The binder covers a patchwork of loops and helices on its target, an antitoxin SocA-like Panacea domain-containing protein from Coriobacteriia. This surface mixes aromatic, aliphatic and charged side chains with exposed backbone. All structures and binding effects described here are computational predictions, not experimental measurements.

Target sequence: MASILDVAEYILEKTGYVSTMKLQKLAFYSNALSLVETHRPLFPETFQAWVNGPVSLELYRRHRGRFIIGPGDIAPNPKIVQPLSEHERSFVDRTLHVLGDYEGDQLSGLSHGEAPWSDARQGCGDSDRCSVVISNEAIEGFYASRRCDNPLFLGGEN

Starting binder, a 65-residue minibinder: MSSARRRRRALLKEYALSQGVDSDEVADLMLDAFEQAFGTPDNPPTEAQLRFAFNEVMFVAEGEQ

Folding the sequences together gives this model.
């Protein structure tokens, strides 16, 4: 099973420099796509329901204090990341195809309108960071449902 | 600080104020975020660039709580 760091490094190899907010959201949606299609997460790390959308703390620790991040920045020692399989890369590639032109604030806004984040926020203070985990069950349940209108989950290209 | 940089900072601060944040510290952070993302262009920041800088600073501020 990949780690979120393996996935983030692959995202950065494909995007180049992006905002740290965008990186977090692209990792979130790549994992959600795996959950919907395989019933398994892409990586074991989880996301918390922060004010600005889903955030993985493990990934956050690698970019803390940075606004912009690029290839090699999350893993200065390349031995701490492993290559993704073709199947694992396919979730990232598809996420980038559909959502890759969204900026981080647009991806954050997208997540705010979706039940996994919004339901988790109900137990949180409005202005404070919240450590509530968005469960894999909540993620898979919403993004597989007919209520989801997110373009990443509305089907493939044609 | 160059005159272009001062003007950029003023526009960033004005944008933050329009969002309810009146802080020189936020304006300075937005300038840093802007320069990391866009460098030091001669043309004035677009609204999208101002929004980007503000939202990125607010995201980092959340992580520092």
């Amino acid at each position: 099973m990949a780690s979120i760091l393996d996935v983030a490094e692959y995202i950065l190899e494909k995007t180049g420099y992006v905002s740290t907010m965008k990186l977090q959201k692209l990792a979130f949606y790549s994992n959600a796509l795996s959950l919907v299609e395989t019933h398994r997460p892409l990586f074991p790390e989880t996301f918390q329901a922060w004010v600005n959308g889903p955030v993985s703390l493990e990934l956050y620790r690698r970019h803390r204090g940075r606004f912009i991040i690029g290839p090699g920045d999350i893993a200065p020692n390349p031995k701490i990341v492993q290559p993704l399989s073709e199947h694992e890369r396919s979730f990232v590639d598809r996420t980038l195809h559909v959502l890759g032109d969204y900026e981080g604030d647009q991806l954050s806004g997208l997540s705010h309108g979706e039940a996994p984040w919004s339901d988790a926020r109900q137990g949180c203070g409005d202005s404070d960071r919240c450590s509530v985990v968005i469960s894999n069950e909540a993620i898979e349940g919403f993004y597989a449902s007919r209520r989801c209108d997110n373009p990443l989950f509305l089907g493939g290209e044609n | 600080m160059s005159s272009a940089r001062r003007r950029r900072r003023a526009l960033l601060k004005e944008y933050a104020l329009s969002q309810g944040v009146d802080s020189d510290e936020v304006a300075d952070l937005m300038l840093d975020a802007f320069e990391q993302a866009f460098g030091t262009p001669d043309n004035p920041p677009t609204e999208a660039q101002l929004r980007f800088a503000f939202n990125e600073v607010m995201f980092v501020a959340e992580g520092e709580q």

The binder's second helix lies against target F67 and I68. Its third helix runs past target D105, S19 and M21 toward W50, N52 and R129. Mutations are always in the binder, and each trial is compared with the baseline, the best design so far.

Trial 1 makes Q36→H + E56→A + G63→N + E64→N. Q36 touches target F67 and I68, while the others bond to target S19, R129 and Y60/R64, respectively. What happens?

Result: Computed binding goes down sharply, and no reliable pose emerges. Losing the acidic groups at binder 56 and 64 may remove useful polar anchors.

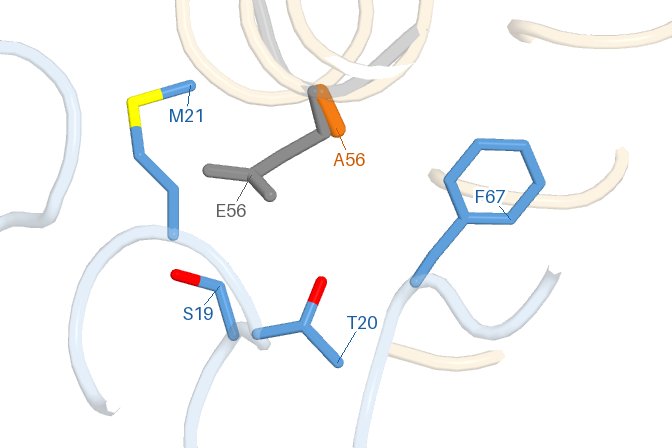
E56→A, overlaid on the earlier pose near target S19, T20, M21 and F67, with the old side chain gray, the new one orange and target residues blue. Here and below, any dashes link polar atoms that lie close in one sampled model; the description keeps to bonds found in a majority of the models.

Trial 2 makes V60→H in the third helix, where valine rests against target F67. How does histidine compare?

Result: Computed binding goes up, and H60 joins the baseline. It still touches target F67, and binder F59 now reaches target Y60. The flat imidazole ring may suit its aromatic neighbour better than valine does.

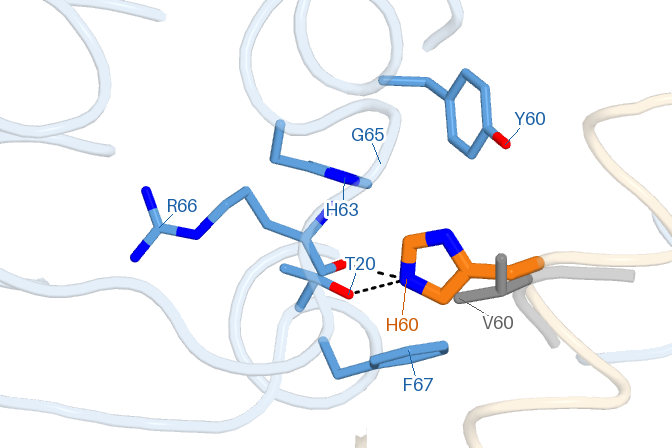
V60→H near target Y60, R66 and F67.

Trial 3 tries A33→L + H60→T + G63→W. The first two positions touch target F67, and the glycine backbone bonds to target R129. What follows?

Result: A large drop in computed binding, with the pose left uncertain. Leucine and tryptophan may crowd tight spaces, while threonine gives up the ring.

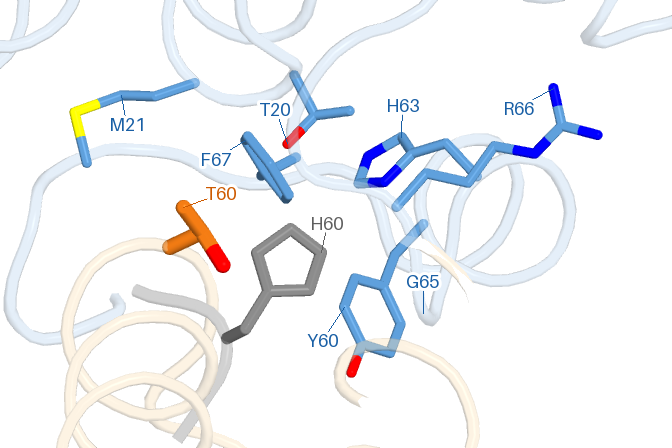
H60→T near target Y60, R66 and F67.

Trial 4 combines L29→V + Q36→L + H60→K + E64→D. The first three touch target F67, with Q36 now also bonding to the backbone of target F67 and I68. E64 pairs with target Y60 and R64. Which way does binding move?

Result: Computed binding goes down steeply, and the binder cannot be placed reliably. Leucine lacks glutamine's hydrogen-bonding amide, and aspartate may fall short of its partners.

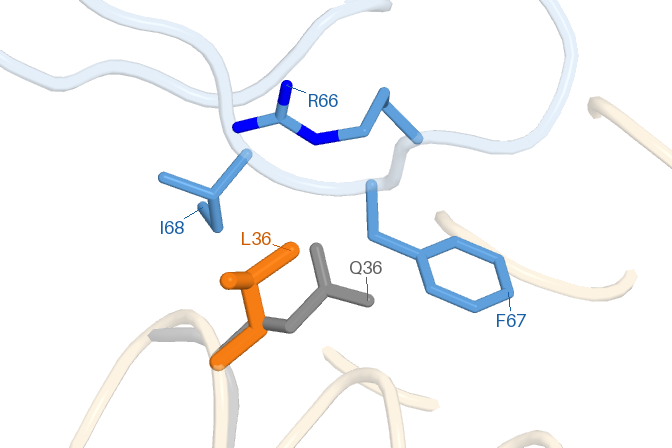
Q36→L, overlaid on the earlier pose near target R66, F67 and I68.

Trial 5 makes K13→R + L17→A + D32→E + F38→Y. Only D32 has a steady contact, with target F67. What is the effect?

Result: Computed binding goes up, and all four mutations enter the baseline. E32 still touches target F67, and the others remain off the interface. The contacts do not explain the gain or single out one mutation.

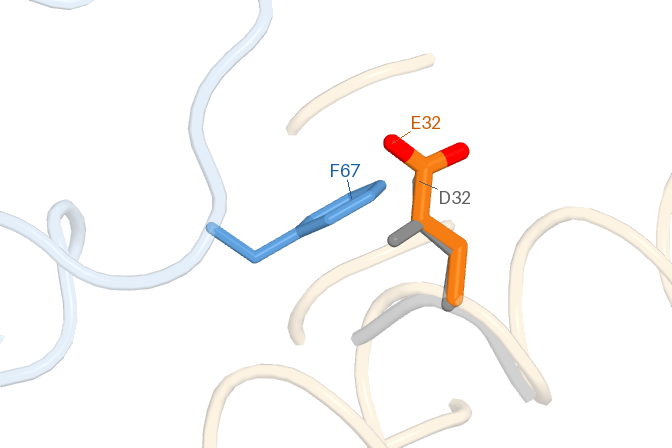
D32→E beside target F67.

Trial 6 tests A33→W + E62→Y + Q65→Y. A33 touches target F67, and Q65 bonds to target R129. E62 nestles against target W50, V51 and R129, bonding to the V51 and N52 backbone and the N52 side chain. How do aromatics fare?

Result: Down goes computed binding, by a wide margin and without a dependable pose. Tyrosine probably cannot reproduce glutamate's hydrogen bonds, and tryptophan may not fit.

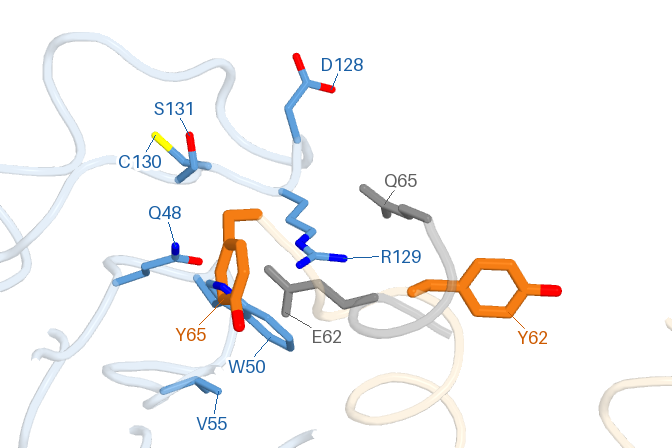
E62→Y + Q65→Y, overlaid on the earlier pose near target W50, D128 and R129.

Trial 7 makes A33→T + V57→E + F59→M + E62→W. A33 and V57 touch target F67, and E62 bonds to target V51 and N52. F59 sits among target T20, M21, W50, N52, V55, Y60 and H63. What would you expect?

Result: Computed binding goes down heavily, and the pose is unreliable. Likely costs include a charge against target F67 and the loss of both a well-surrounded ring and the carboxylate at binder 62.

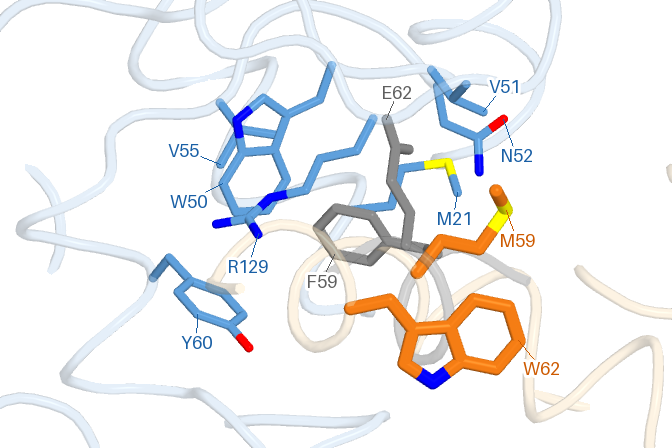
F59→M + E62→W near target M21, W50, N52 and Y60.

Trial 8 brings E32→L + A33→F + E62→Q + Q65→D. The first pair touches target F67, and the second reaches the target's V51–N52 loop and R129. How does this set compare?

Result: No trustworthy pose appears, and computed binding goes far down. Glutamine keeps glutamate's shape without its charge, which may matter, but phenylalanine at binder 33 could also be responsible.

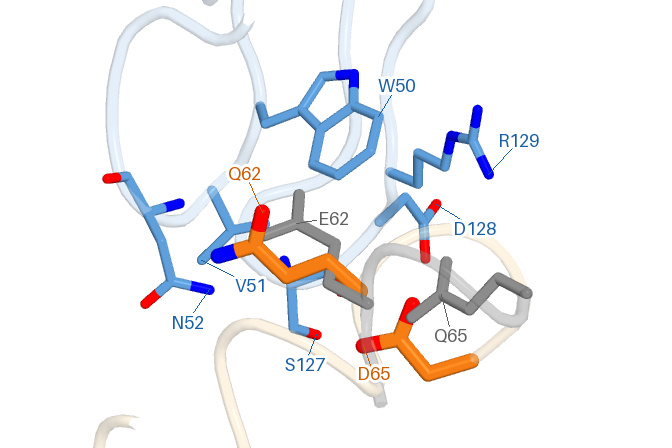
E62→Q + Q65→D, overlaid on the earlier pose near target V51, N52 and R129.

Trial 9 tries F52→H + V57→Y + F59→H + E62→Y. F52 touches target S19 and I68, V57 touches target F67, F59 fills the site around target M21, and E62 bonds to target N52. What do these rings do?

Result: Computed binding goes down markedly, with no clear placement. Histidine is smaller and more polar than phenylalanine and may fill those sites poorly.

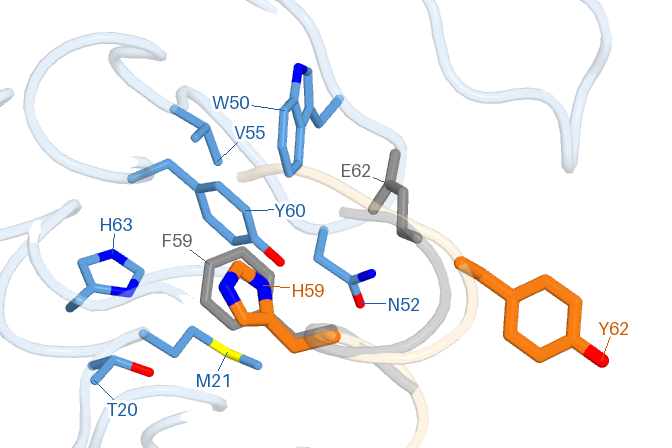
F59→H + E62→Y, overlaid on the earlier pose near target M21, W50 and N52.

Trial 10 makes E32→H + E56→Y + V57→I + E62→R. E32 and V57 meet target F67, while E56 and E62 bond to target S19 and N52, respectively. Where does that leave binding?

Result: Computed binding goes a long way down, and the pose is in doubt. Arginine cannot accept hydrogen bonds as glutamate does, and it may repel target R129.

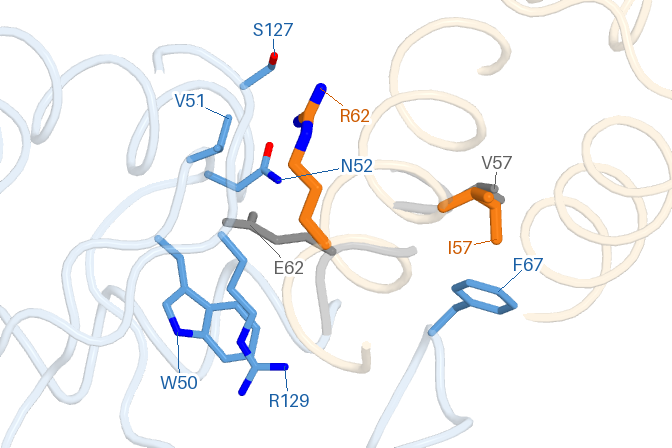
E62→R + V57→I, overlaid on the earlier pose near target N52, F67 and R129.

Trial 11 uses A33→S + E56→D + E62→D, at positions touching target F67, S19 and the V51–N52 loop, respectively. What comes of these similar side chains?

Result: Computed binding again goes down sharply, without a credible pose. Both acids keep their charge but shorten, suggesting that reach matters, although serine may share the blame.

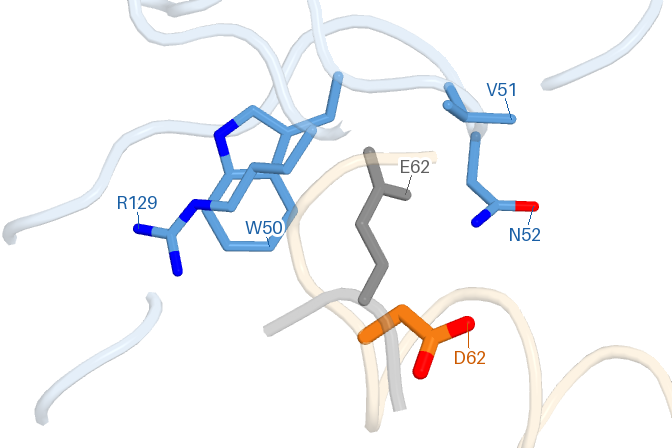
E62→D, overlaid on the earlier pose near target W50, V51, N52 and R129.

Trial 12 makes E32→S + Y38→F + N43→G + H60→V. E32 and H60 touch target F67, and the others have no steady partner. What changes?

Result: Computed binding goes down greatly. V60 still meets target F67, but S32 only grazes it. Binder Q36 loses its bonds to the target backbone, and binder F59 loses target W50. Less packing around target F67 may loosen the wider interface.

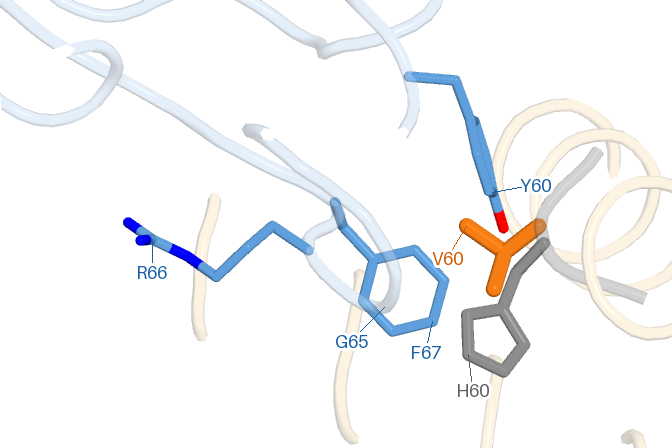
H60→V near target Y60, R66 and F67.

Trial 13 tests E56→Q + F59→Y + Q65→M. E56 bonds to target S19, F59 sits in the site around target M21, and Q65 bonds to target R129. Better or worse?

Result: Computed binding goes down substantially. Q56 trades target S19 for T20 and F67. Y59 keeps only target M21, V55 and H63, and M65 touches target R129 without bonding. Binder H60 gains bonds to target T20 and the R66 backbone, but these apparently cannot offset the losses.

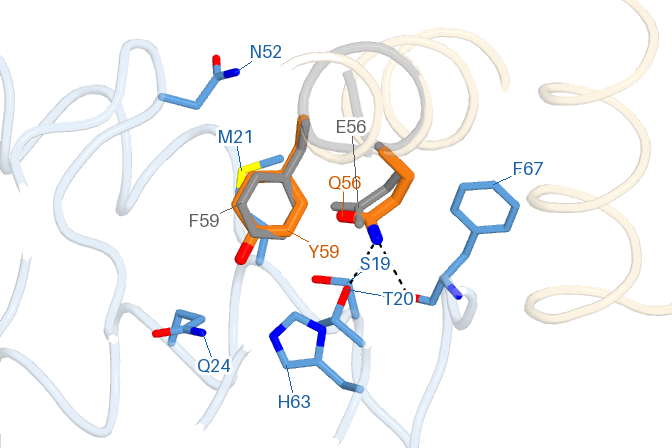
F59→Y + E56→Q near target S19, T20, M21, H63 and F67.

Trial 14 makes T40→E + M58→E + A61→L. M58 just brushes target N52, and the others lack steady contacts. What is your guess?

Result: Computed binding goes up, and all three are carried forward. E58 still only brushes target N52, and the others gain no partner. Helix stability or overall charge could contribute, but the contacts offer no explanation.

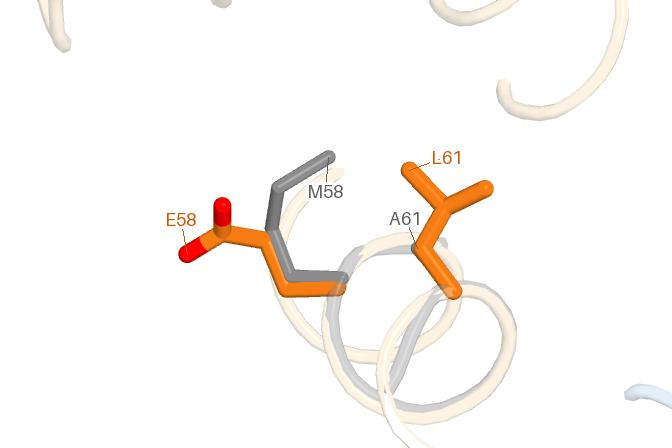
M58→E + A61→L, with no target residue close enough to draw.

Trial 15 combines E32→Q + A37→D + G63→T + E64→I. These positions meet target F67, I68, R129 and Y60/R64, respectively. How does the design respond?

Result: The pose becomes uncertain as computed binding goes down steeply. Aspartate probably suits the nonpolar target I68 poorly, and isoleucine cannot form a salt bridge.

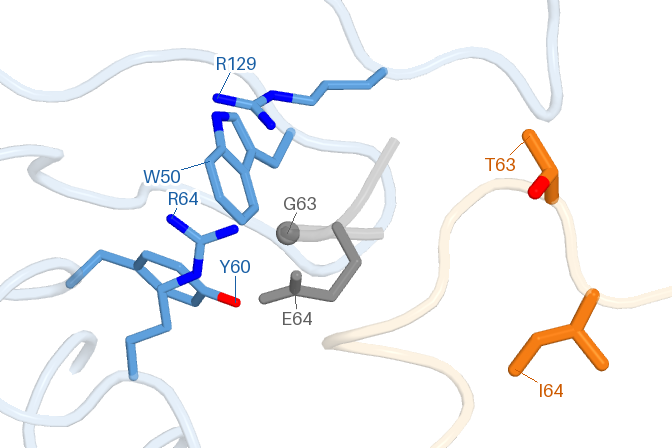
G63→T + E64→I, overlaid on the earlier pose near target Y60, R64 and R129.

Trial 16 tries A33→S + E58→L + E62→L. A33 touches target F67, E58 grazes target N52, and E62 bonds to the target's V51–N52 loop. What happens this time?

Result: Computed binding goes down severely, leaving no dependable pose. Leucine at binder 62 offers that backbone no hydrogen-bond partner, a plausible cause.

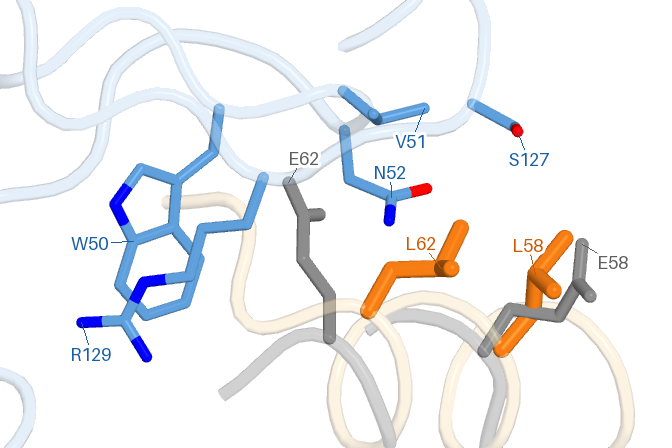
E62→L + E58→L, overlaid on the earlier pose near target W50, V51 and N52.

Trial 17 makes Q36→S + F52→Y + N55→W + V57→W. Q36 bonds to the target's F67–I68 backbone, F52 touches target S19 and I68, N55 bonds to target D105, and V57 meets target F67. Which way does it go?

Result: Computed binding goes far down, and placement is unreliable. Serine is probably too short to reach the backbone, and the tryptophans may crowd the interface.

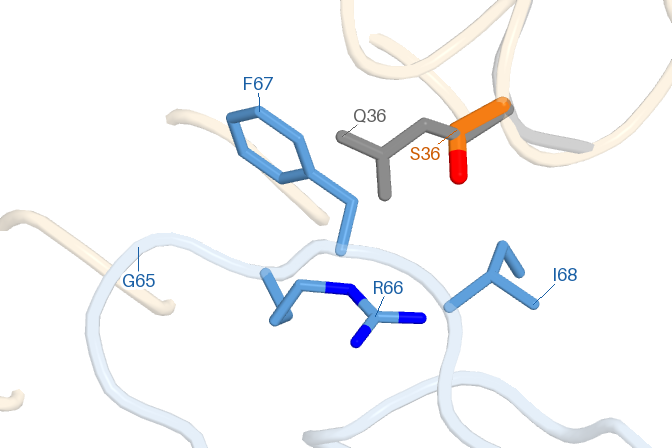
Q36→S, overlaid on the earlier pose near target R66, F67 and I68.

Trial 18 tests R51→F + E62→F + E64→L. R51 and E64 form salt bridges with target D105 and R64, and E62 bonds to target V51 and N52. How do nonpolar side chains fare here?

Result: Computed binding goes down sharply, with no convincing pose. The added hydrophobic surface apparently cannot replace those polar pairings.

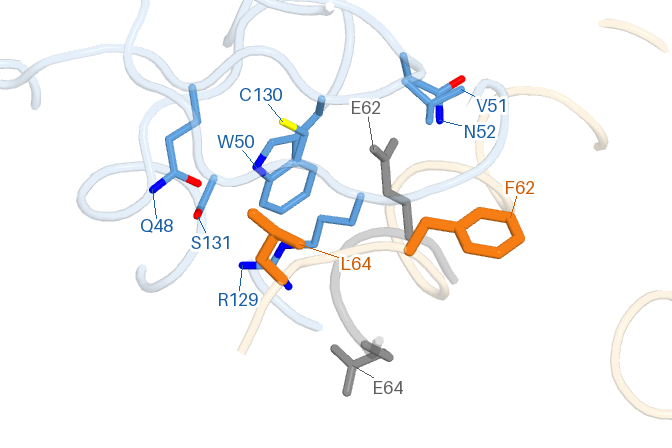
E62→F + E64→L, overlaid on the earlier pose near target W50, N52 and R129.

The best design comes from trial 14, with a confidently modelled interface and computed binding far above the start. It carries K13→R + L17→A + D32→E + F38→Y + T40→E + M58→E + V60→H + A61→L.

Final sequence: MSSARRRRRALLREYAASQGVDSDEVADLMLEAFEQAYGEPDNPPTEAQLRFAFNEVEFHLEGEQ

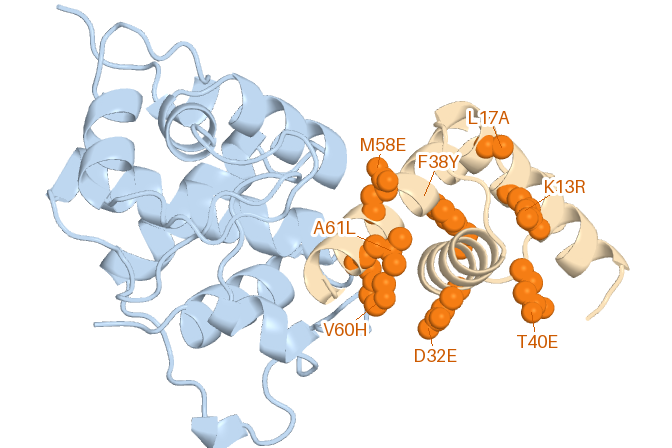
The final complex, with the target pale blue, the binder pale orange and side chains that differ from the start as orange spheres.

The predictions favor a close-fitting cradle for target F67 and I68, built from binder L29, E32, small A33 and A37, V57 and H60, with Q36 bonding to the backbone. Histidine at binder 60 is the only mutation shown to help on its own. They also favor phenylalanine at binder 59, amid target M21, W50 and Y60, and at binder 52, against target S19 and I68.

The polar sites appear to want matched charge and reach. Binder E62 serves the target's V51–N52 loop, binder E56 meets target S19, and binder E64 meets target Y60 and R64. Binder R51 and N55 hold target D105, while binder G63 and Q65 engage target R129.

The predictions argue against enlarging binder 33 or 63, putting acids at binder 37 or 57, and shortening or neutralizing the anchoring glutamates. Every variant that replaces E62 fares far worse, but each carries other mutations too, so these cautions are inferences from combined changes.